# A nanobody against Veillonellaceae thioredoxin

The target is a thioredoxin from Veillonellaceae, one of a family of small proteins that reduce disulfides using a pair of cysteines. The site takes in the loop bearing the cysteine motif, the start of the following helix, and neighbouring loop and strand residues.

Target sequence: MSAIIDVTSANFKEVVATNDKVTVVDFWAPWCGYCVRMMPVYDELAAALGDKVTLTKVNTDEQPELAQFFKIEILPTFAIFKNGEIVDRKIGFIPLEELKAAVEAHL

Starting nanobody: EVQLVESGGGVVQPGRSLRLSCAASGFTLSSYNMHWVRQAPGKGLEWIGNIETSGETFYNPSLKSLVTISRDDSTNTLYLQMNSLRAEDTAIYYCARELYPPGYGYEELAYWGKGTLVTVSS

Backbone model:
């Protein structure tokens, strides 16, 4: 079972940008109810996908520069990275199967 | 004009209970997902929970045994019941309405009340 990694500007390059695995970034905020409600779903995704992917999250209140750089306008946003680039985004409160399918499409 | 007015705040002792009200006007409360959010002194905003148009409620896991959200459609009023209050529950409490009725797939809390201050102090 993979742990979900907290990403900041300090570790973004190592954890996300240079990661050889498909890497998901959950852009969230503590005031965002759908973000908080999605956290159990994201935990289930981590359990389901295991070591196939790297799952991460960015607190946009603490990391506004990352959110601005990637033009995150709606929370939650699940950005899917492959080879250092965003290949897909899923926005809002979505079922586990939808998020899982989106990630699996890029494996 | 959409308006939300919170009330029921004040100073309470730790361990006590308090019910906050949010009077809504300019829209039908039961047609929108409604939220409670708080801001402790010197801290950012924290989501407490929401009540969906169906009446189903969802809560921040950090608070779920301490709070209950309900609404009274006949008076167009949203409620937050808080139990076993602690000093860390001192905050301004806001009710908020999503911009659109359900079915749009994202959250934007477009309408906010002015908030009601709850101070938990011995």
């Amino acid at each position: 079972m993979s742990a979900i990694i907290d990403v900041t500007s300090a570790n973004f390059k190592e954890v996300v940008a240079t990661n050889d695995k498909v890497t998901v970034v959950d852009f969230w905020a503590p005031w965002c109810g759908y973000c908080v409600r999605m956290m159990p779903v994201y935990d289930e995704l981590a359990a389901a996908l295991g070591d196939k992917v790297t799952l991460t999250k960015v607190n946009t209140d603490e990391q506004p520069e990352l959110a601005q750089f990637f033009k995150i306008e709606i929370l939650p946003t699940f950005a899917i990275f492959k080879n250092g680039e965003i290949v897909d985004r899923k926005i809002g409160f979505i079922p586990l199967e939808e998020l899982k399918a989106a990630v699996e499409a890029h494996l | 004009e959409v308006q939300l007015v919170e009330s029921g705040g004040g100073v309470v002792q730790p361990g006590r209970s308090l019910r906050l009200s949010c009077a809504a006007s300019g829209f039908t409360l039961s047609s929108y997902n409604m939220h409670w959010v708080r801001q402790a002194p010197g801290k950012g905003l924290e989501w407490i929970g929401n009540i969906e148009t169906s009446g189903e409620t969802f809560y921040n896991p950090s608070l779920k045994s301490l709070v209950t959200i309900s609404r009274d459609d006949s008076t167009n009023t949203l409620y937050l019941q808080m139990n076993s209050l602690r000093a860390e529950d001192t905050a301004i409490y806001y009710c908020a309405r999503e911009l659109y009725p359900p079915g749009y797939g994202y959250e934007e809390l477009a309408y906010w009340g002015k908030g009601t201050l709850v101070t938990v102090s011995s």

All structures here are models, and the effects on binding are computed from them rather than measured. Numbering runs sequentially along each chain, not by an antibody scheme.

At the start, nanobody framework residue L45 rests on target W31, while W47 hydrogen-bonds to the backbone of target P30 and covers W31, C32, G33, V36 and R37. In CDR2, N50, E52 and F58 surround target R37. Nanobody N33, E98 and E107 meet target Y34, and nanobody Y106 lies against target I74. Each mutant is made from and compared with the reference, the best design up to that point. All changes are in the nanobody.

## CDR3 beside target Y34 and F93

Y32H/Y100R/G105N/E107G is predicted to strengthen binding and becomes the reference. Where G105 only grazed target G92 and F93, N105 packs against both and hydrogen-bonds to the backbone of I91 and F93, partly through its own main chain. Nanobody Y106 also reaches target I91. These gains may outweigh the loss of the bonds from E107 to target G33 and Y34, and from N33 to Y34. R100 only brushes target Y34 and H32 has no lasting contact, though no single change can take the credit.

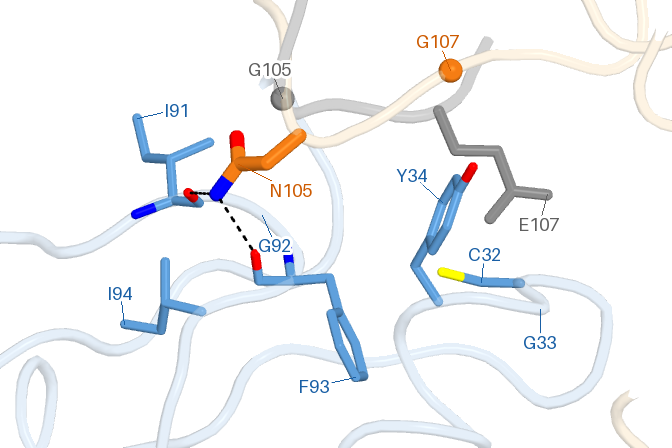
G105N and E107G near target G33, Y34 and I91 to F93, with old side chains gray, new ones orange and target residues blue. Here and below, any dashes link polar atoms that lie close in one sampled model; the discussion ignores those that don't recur across predictions.

With H32Y/S54T/L99E/N105G, predicted binding is about the same, and the reference stays. Positions 32, 54 and 99 make no steady contact before or after. G105 gives up the asparagine's packing and its bond to target I91 but keeps the main-chain bond to F93, which suggests that this backbone pairing matters more than the side chain.

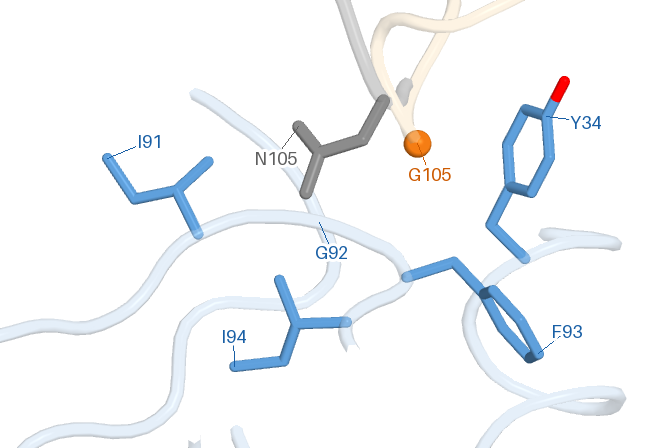
N105G beside target I91, G92 and F93.

## CDR2 and CDR3 around the target helix

F58M/E98S/R100K/G107A is strongly disfavored by the calculation. In the reference, F58 lies on target R37 and E98 hydrogen-bonds to target Y34, which R100 and G107 scarcely reach. The mutant cannot be placed reliably, so blaming the lost ring or carboxylate is only an inference.

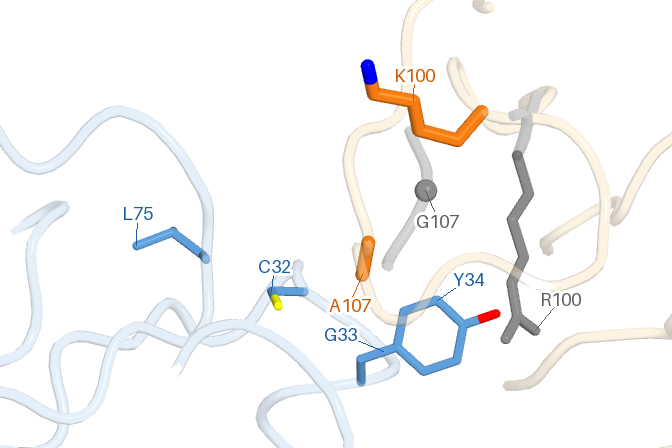
G107A and R100K with target C32, G33, Y34 and L75.

Predicted binding is also much weaker for N33R/F58D/R100D/Y106R, which has no trustworthy bound model. It removes the aromatic rings that covered target R37, I74 and I91. An arginine at 106 would probably suit those isoleucines poorly, but the charge changes at 33 and 100, near target Y34, could also contribute.

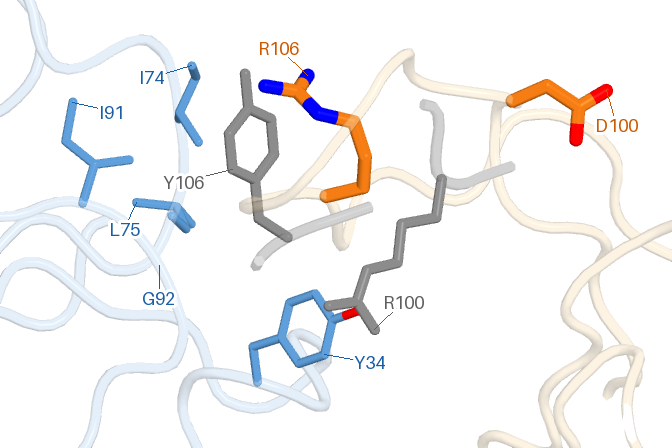
Y106R and R100D with target Y34, I74 and I91.

N50H/E52S/F58L/G107A is predicted to weaken binding greatly. Its placement is uncertain, but the old contacts suggest a cause: the CDR2 residues around target R37 are replaced together. Serine cannot reproduce the salt bridge of E52, and leucine lacks the flat face of F58.

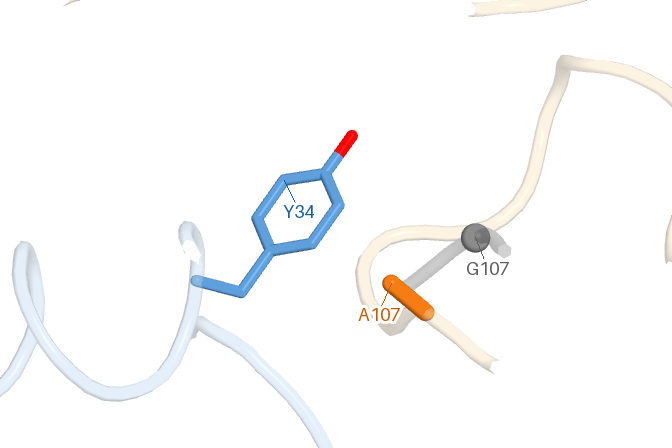
G107A next to target Y34.

## Position 107 at the start of the helix

G107R alone makes predicted binding much weaker. The arginine packs against target Y34, but nanobody N105 loses its packing and hydrogen bonds with target F93. Accommodating the long side chain seems to pull CDR3 off that segment, and a positive charge is generally ill suited to the amino end of a helix.

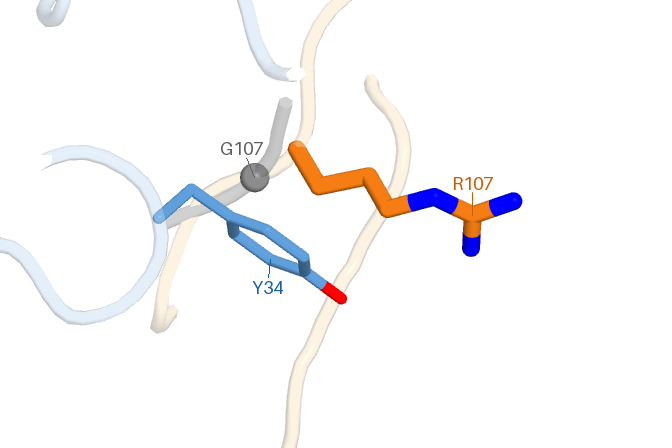
G107R next to target Y34.

G107E is favored by the calculation and is carried forward. It restores the starting glutamate, which packs against target G33 and Y34 and hydrogen-bonds to their backbone. The first turn of a helix exposes amide NH groups and carries a partial positive charge, so a carboxylate is a plausible fit. That apparently outweighs the contacts lost between nanobody E98 and target Y34, and between nanobody Y106 and target I91.

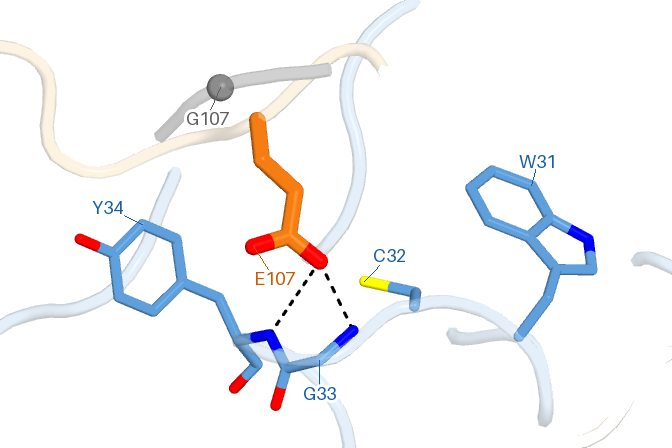
G107E with target W31, C32, G33 and Y34.

## The aromatic contacts and the interface rim

For F58Y/Y106L, predicted binding is much weaker. Y58 still meets target R37 and L106 still meets target I74, but nanobody N105 loses target I91 and G92, and framework N60 comes away from target V36. A new contact between E107 and target C32 does not compensate. The substitutions may shift how the nanobody sits, though their effects cannot be separated.

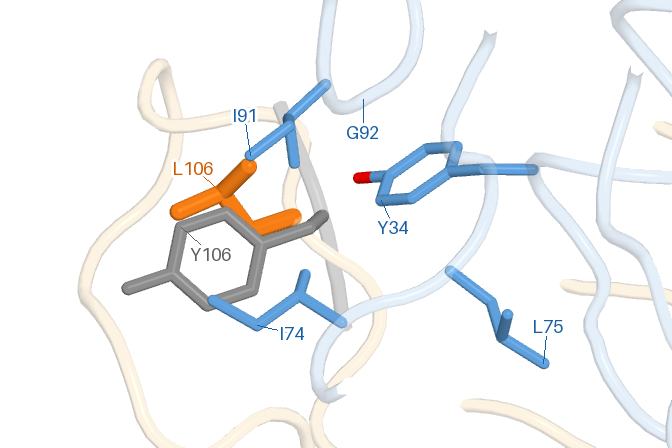
Y106L among target Y34, I74, L75 and I91.

H32Y/Y104R gives stronger predicted binding and becomes the reference. Position 32 in CDR1, now tyrosine again, still has no regular partner, and R104 in CDR3 skims target Y34 just as Y104 did. The contacts do not explain the gain.

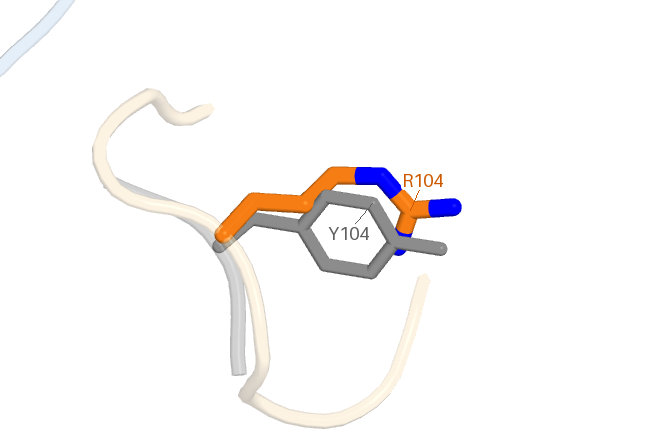
Y104R, with no target residue close enough to be drawn.

## Target R37 and the backbone from I91 to F93

The calculation strongly disfavors N50D/L109F. D50 turns a marginal contact with target R37 into a salt bridge, while F109, like the leucine, hardly reaches target W31. The contacts show no obvious penalty. Another carboxylate near nanobody E52 may be costly, or the larger ring may disturb CDR3.

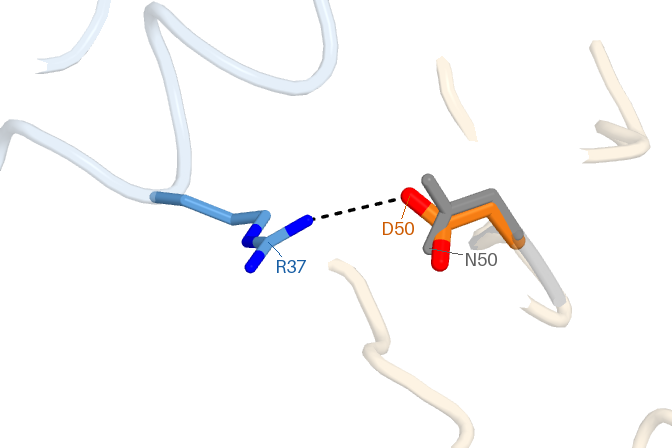
N50D beside target R37.

E52R/N105S is predicted to weaken binding sharply. R52 gains a hydrogen bond to target Y34, but replaces the salt bridge to target R37 with a close approach of like charges, a likely source of repulsion. S105 keeps the packing and the main-chain bond to target F93 while losing the asparagine's other hydrogen bonds.

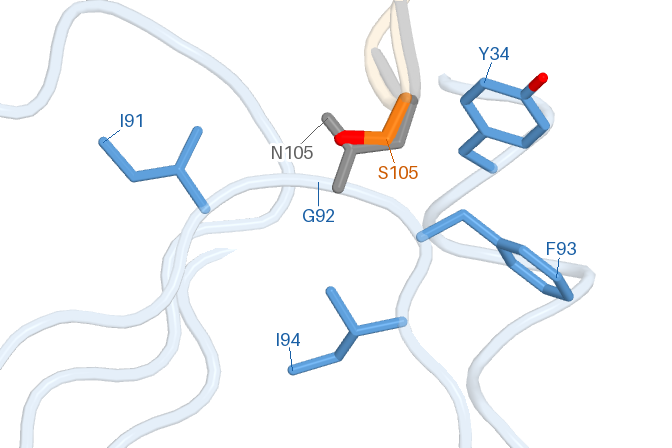
N105S beside target I91, G92 and F93.

Predicted binding is far weaker with R104Y/N105G/Y106S/E107G. S106 still touches target I74, but Y104 has no steady partner, G105 lets go of target I91 and F93, and G107 loses the bonds to the helix backbone. Nanobody N33 and E98 gain hydrogen bonds to target Y34, and N50 to R37, without making up the difference. Unlike the earlier N105G mutant, this one also loses the main-chain pairing with target F93, which may help explain the contrast.

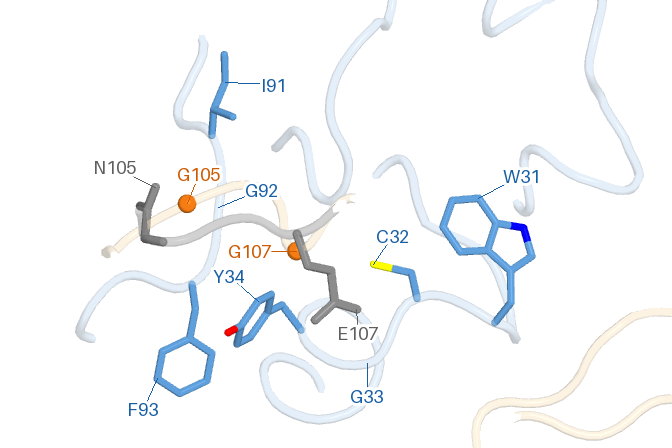
N105G and E107G with target G33, Y34 and I91 to F93.

F58L/R104Q/N105Q/L109I is heavily disfavored by the calculation and yields no dependable pose. Positions 104 and 109 had only glancing contacts, so suspicion falls on the ring removed from target R37 and on Q105, whose extra methylene could carry its amide past the target backbone.

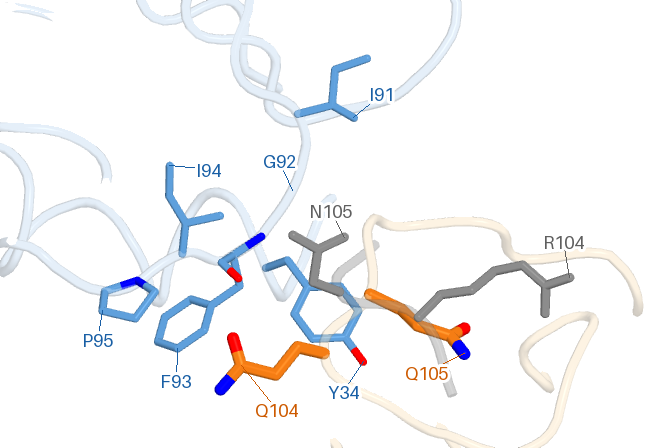
N105Q and R104Q with target Y34 and I91 to P95.

With E52Q/F58W/N105Y/E107L, predicted binding is much weaker. W58 spreads across target Y34, R37 and F93, and nanobody N33, H35 and E98 pick up contacts with Y34. However, Q52 loses the salt bridge, and Y105 and L107 lose the hydrogen bonds to the target backbone. Extra bulk appears a poor substitute for well-placed polar groups here.

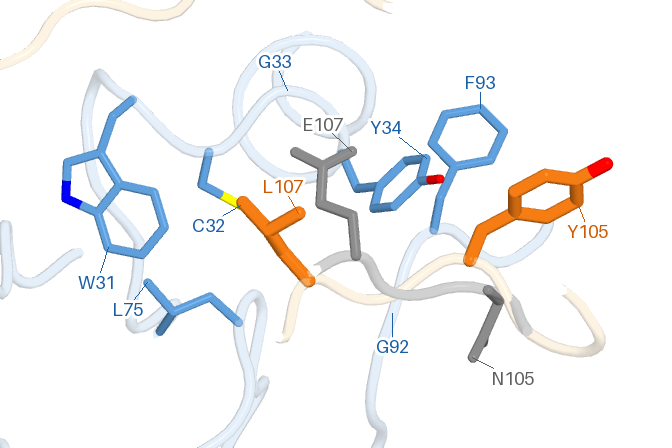
N105Y and E107L with target G33, Y34, G92 and F93.

F58K by itself is predicted to weaken binding severely, and the complex can no longer be modelled with confidence. Phenylalanine offers target R37 an aromatic face, a good partner for a guanidinium group. Lysine removes that surface and probably adds charge repulsion.

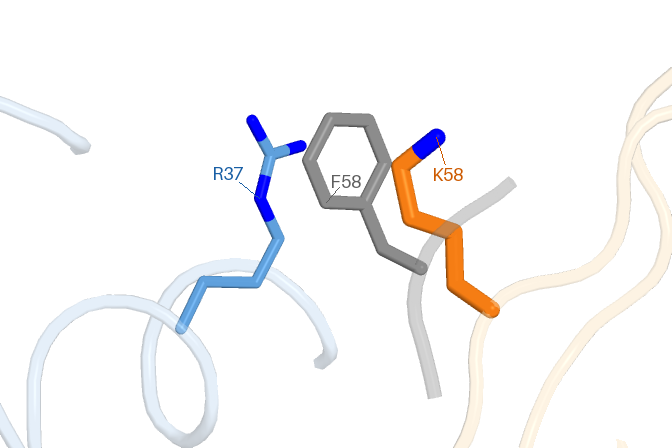
F58K beside target R37.

F58Y/R104E/N105H/L109F also has much weaker predicted binding. Y58 stays on target R37 and F109 remains marginal at target W31, but E104 makes no lasting contact and H105 leaves target I91 to F93. The unchanged E107 loses its bond to target G33, suggesting a wider shift of CDR3 that new bonds from N33 and E98 to target Y34 do not offset.

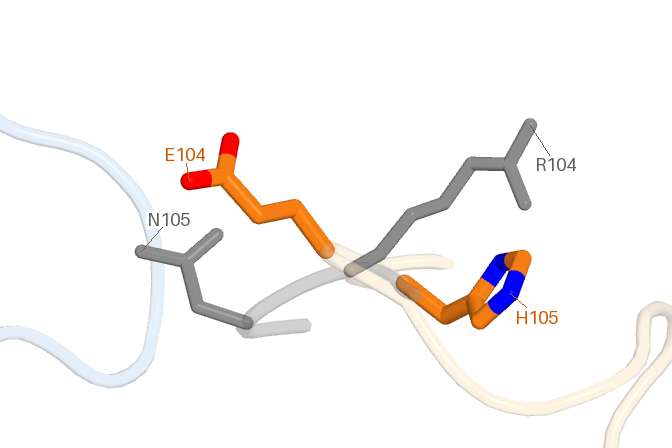
N105H and R104E, with the old binder laid onto the new pose and no target residue near enough to be drawn.

## CDR3 beside target I74 and L75

The calculation strongly disfavors E52I/F58N/Y106A/L109T. There is no reliable pose to inspect, but the changes remove the charge and ring that held target R37, along with the ring on target I74. Any of these losses could contribute.

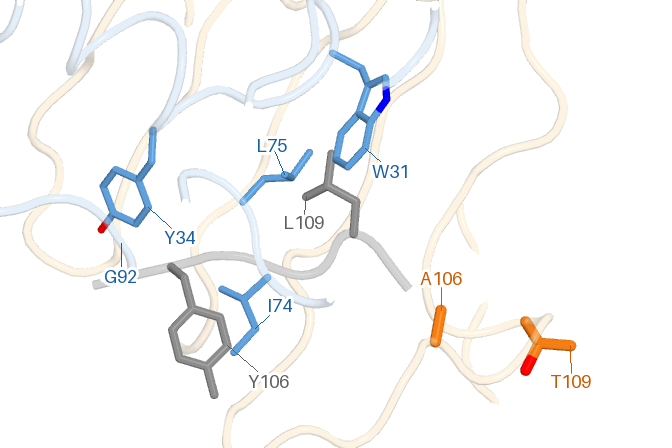
Y106A and L109T, laid onto the reference pose, with target W31, Y34, I74 and L75.

N105I/E107L is predicted to weaken binding substantially. I105 keeps the main-chain bond to target F93, and L107 packs against target W31, C32 and Y34 and pairs its backbone with L75. Nanobody N33, N50 and E98 gain hydrogen bonds too. Yet neither new side chain can hydrogen-bond, and losing the bonds to the backbone of target G33, Y34 and I91 is the likely cost.

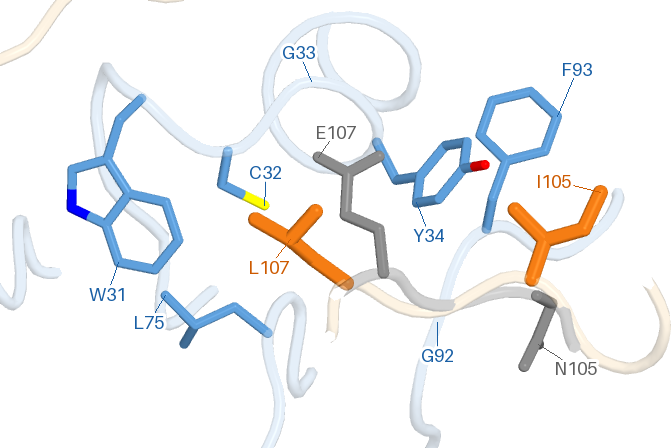
N105I and E107L with target W31 to Y34, L75 and F93.

## The interface as a whole

The best design is the reference established by H32Y/Y104R, which differs from the start by Y100R/Y104R/G105N. Its predicted binding is much stronger than the start's, although the modelled interface is only moderately confident.

Final sequence: EVQLVESGGGVVQPGRSLRLSCAASGFTLSSYNMHWVRQAPGKGLEWIGNIETSGETFYNPSLKSLVTISRDDSTNTLYLQMNSLRAEDTAIYYCARELRPPGRNYEELAYWGKGTLVTVSS

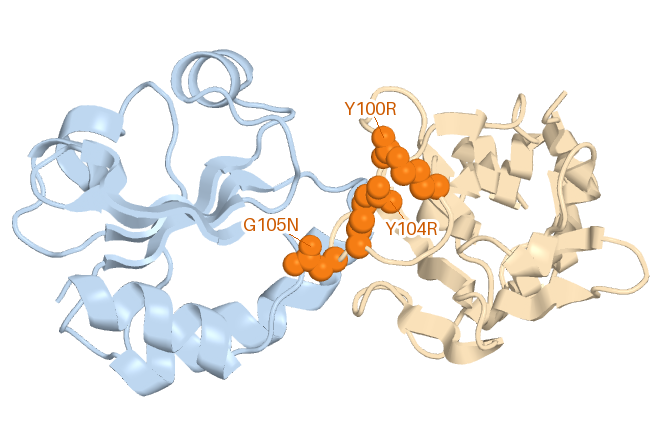
The final complex, with the target pale blue, the nanobody pale orange and side chains that differ from the start as orange spheres.

The predictions favor a CDR3 that satisfies the target's exposed backbone. The clearest case is glutamate at 107, against target G33 and Y34, where glycine does worse and arginine much worse. Asparagine is the preferred residue at 105, along target I91 to F93, though glycine is tolerated in a mutant that preserves the main-chain pairing. The arginines at 100 and 104 accompany gains but have no clear contact role.

Around target R37, the favored arrangement is an acidic E52 and an aromatic F58. Every mutant that replaces either is disfavored, as is every one that takes Y106 off target I74, though among these only F58K is tested alone. Hydrophobic L45 and W47 cover the region around target W31 and are never varied. On these predictions, a binder should keep those surfaces, avoid positive charge at 52, 58 and 107, and avoid trading the polar side chains at 105 and 107 for hydrophobic bulk.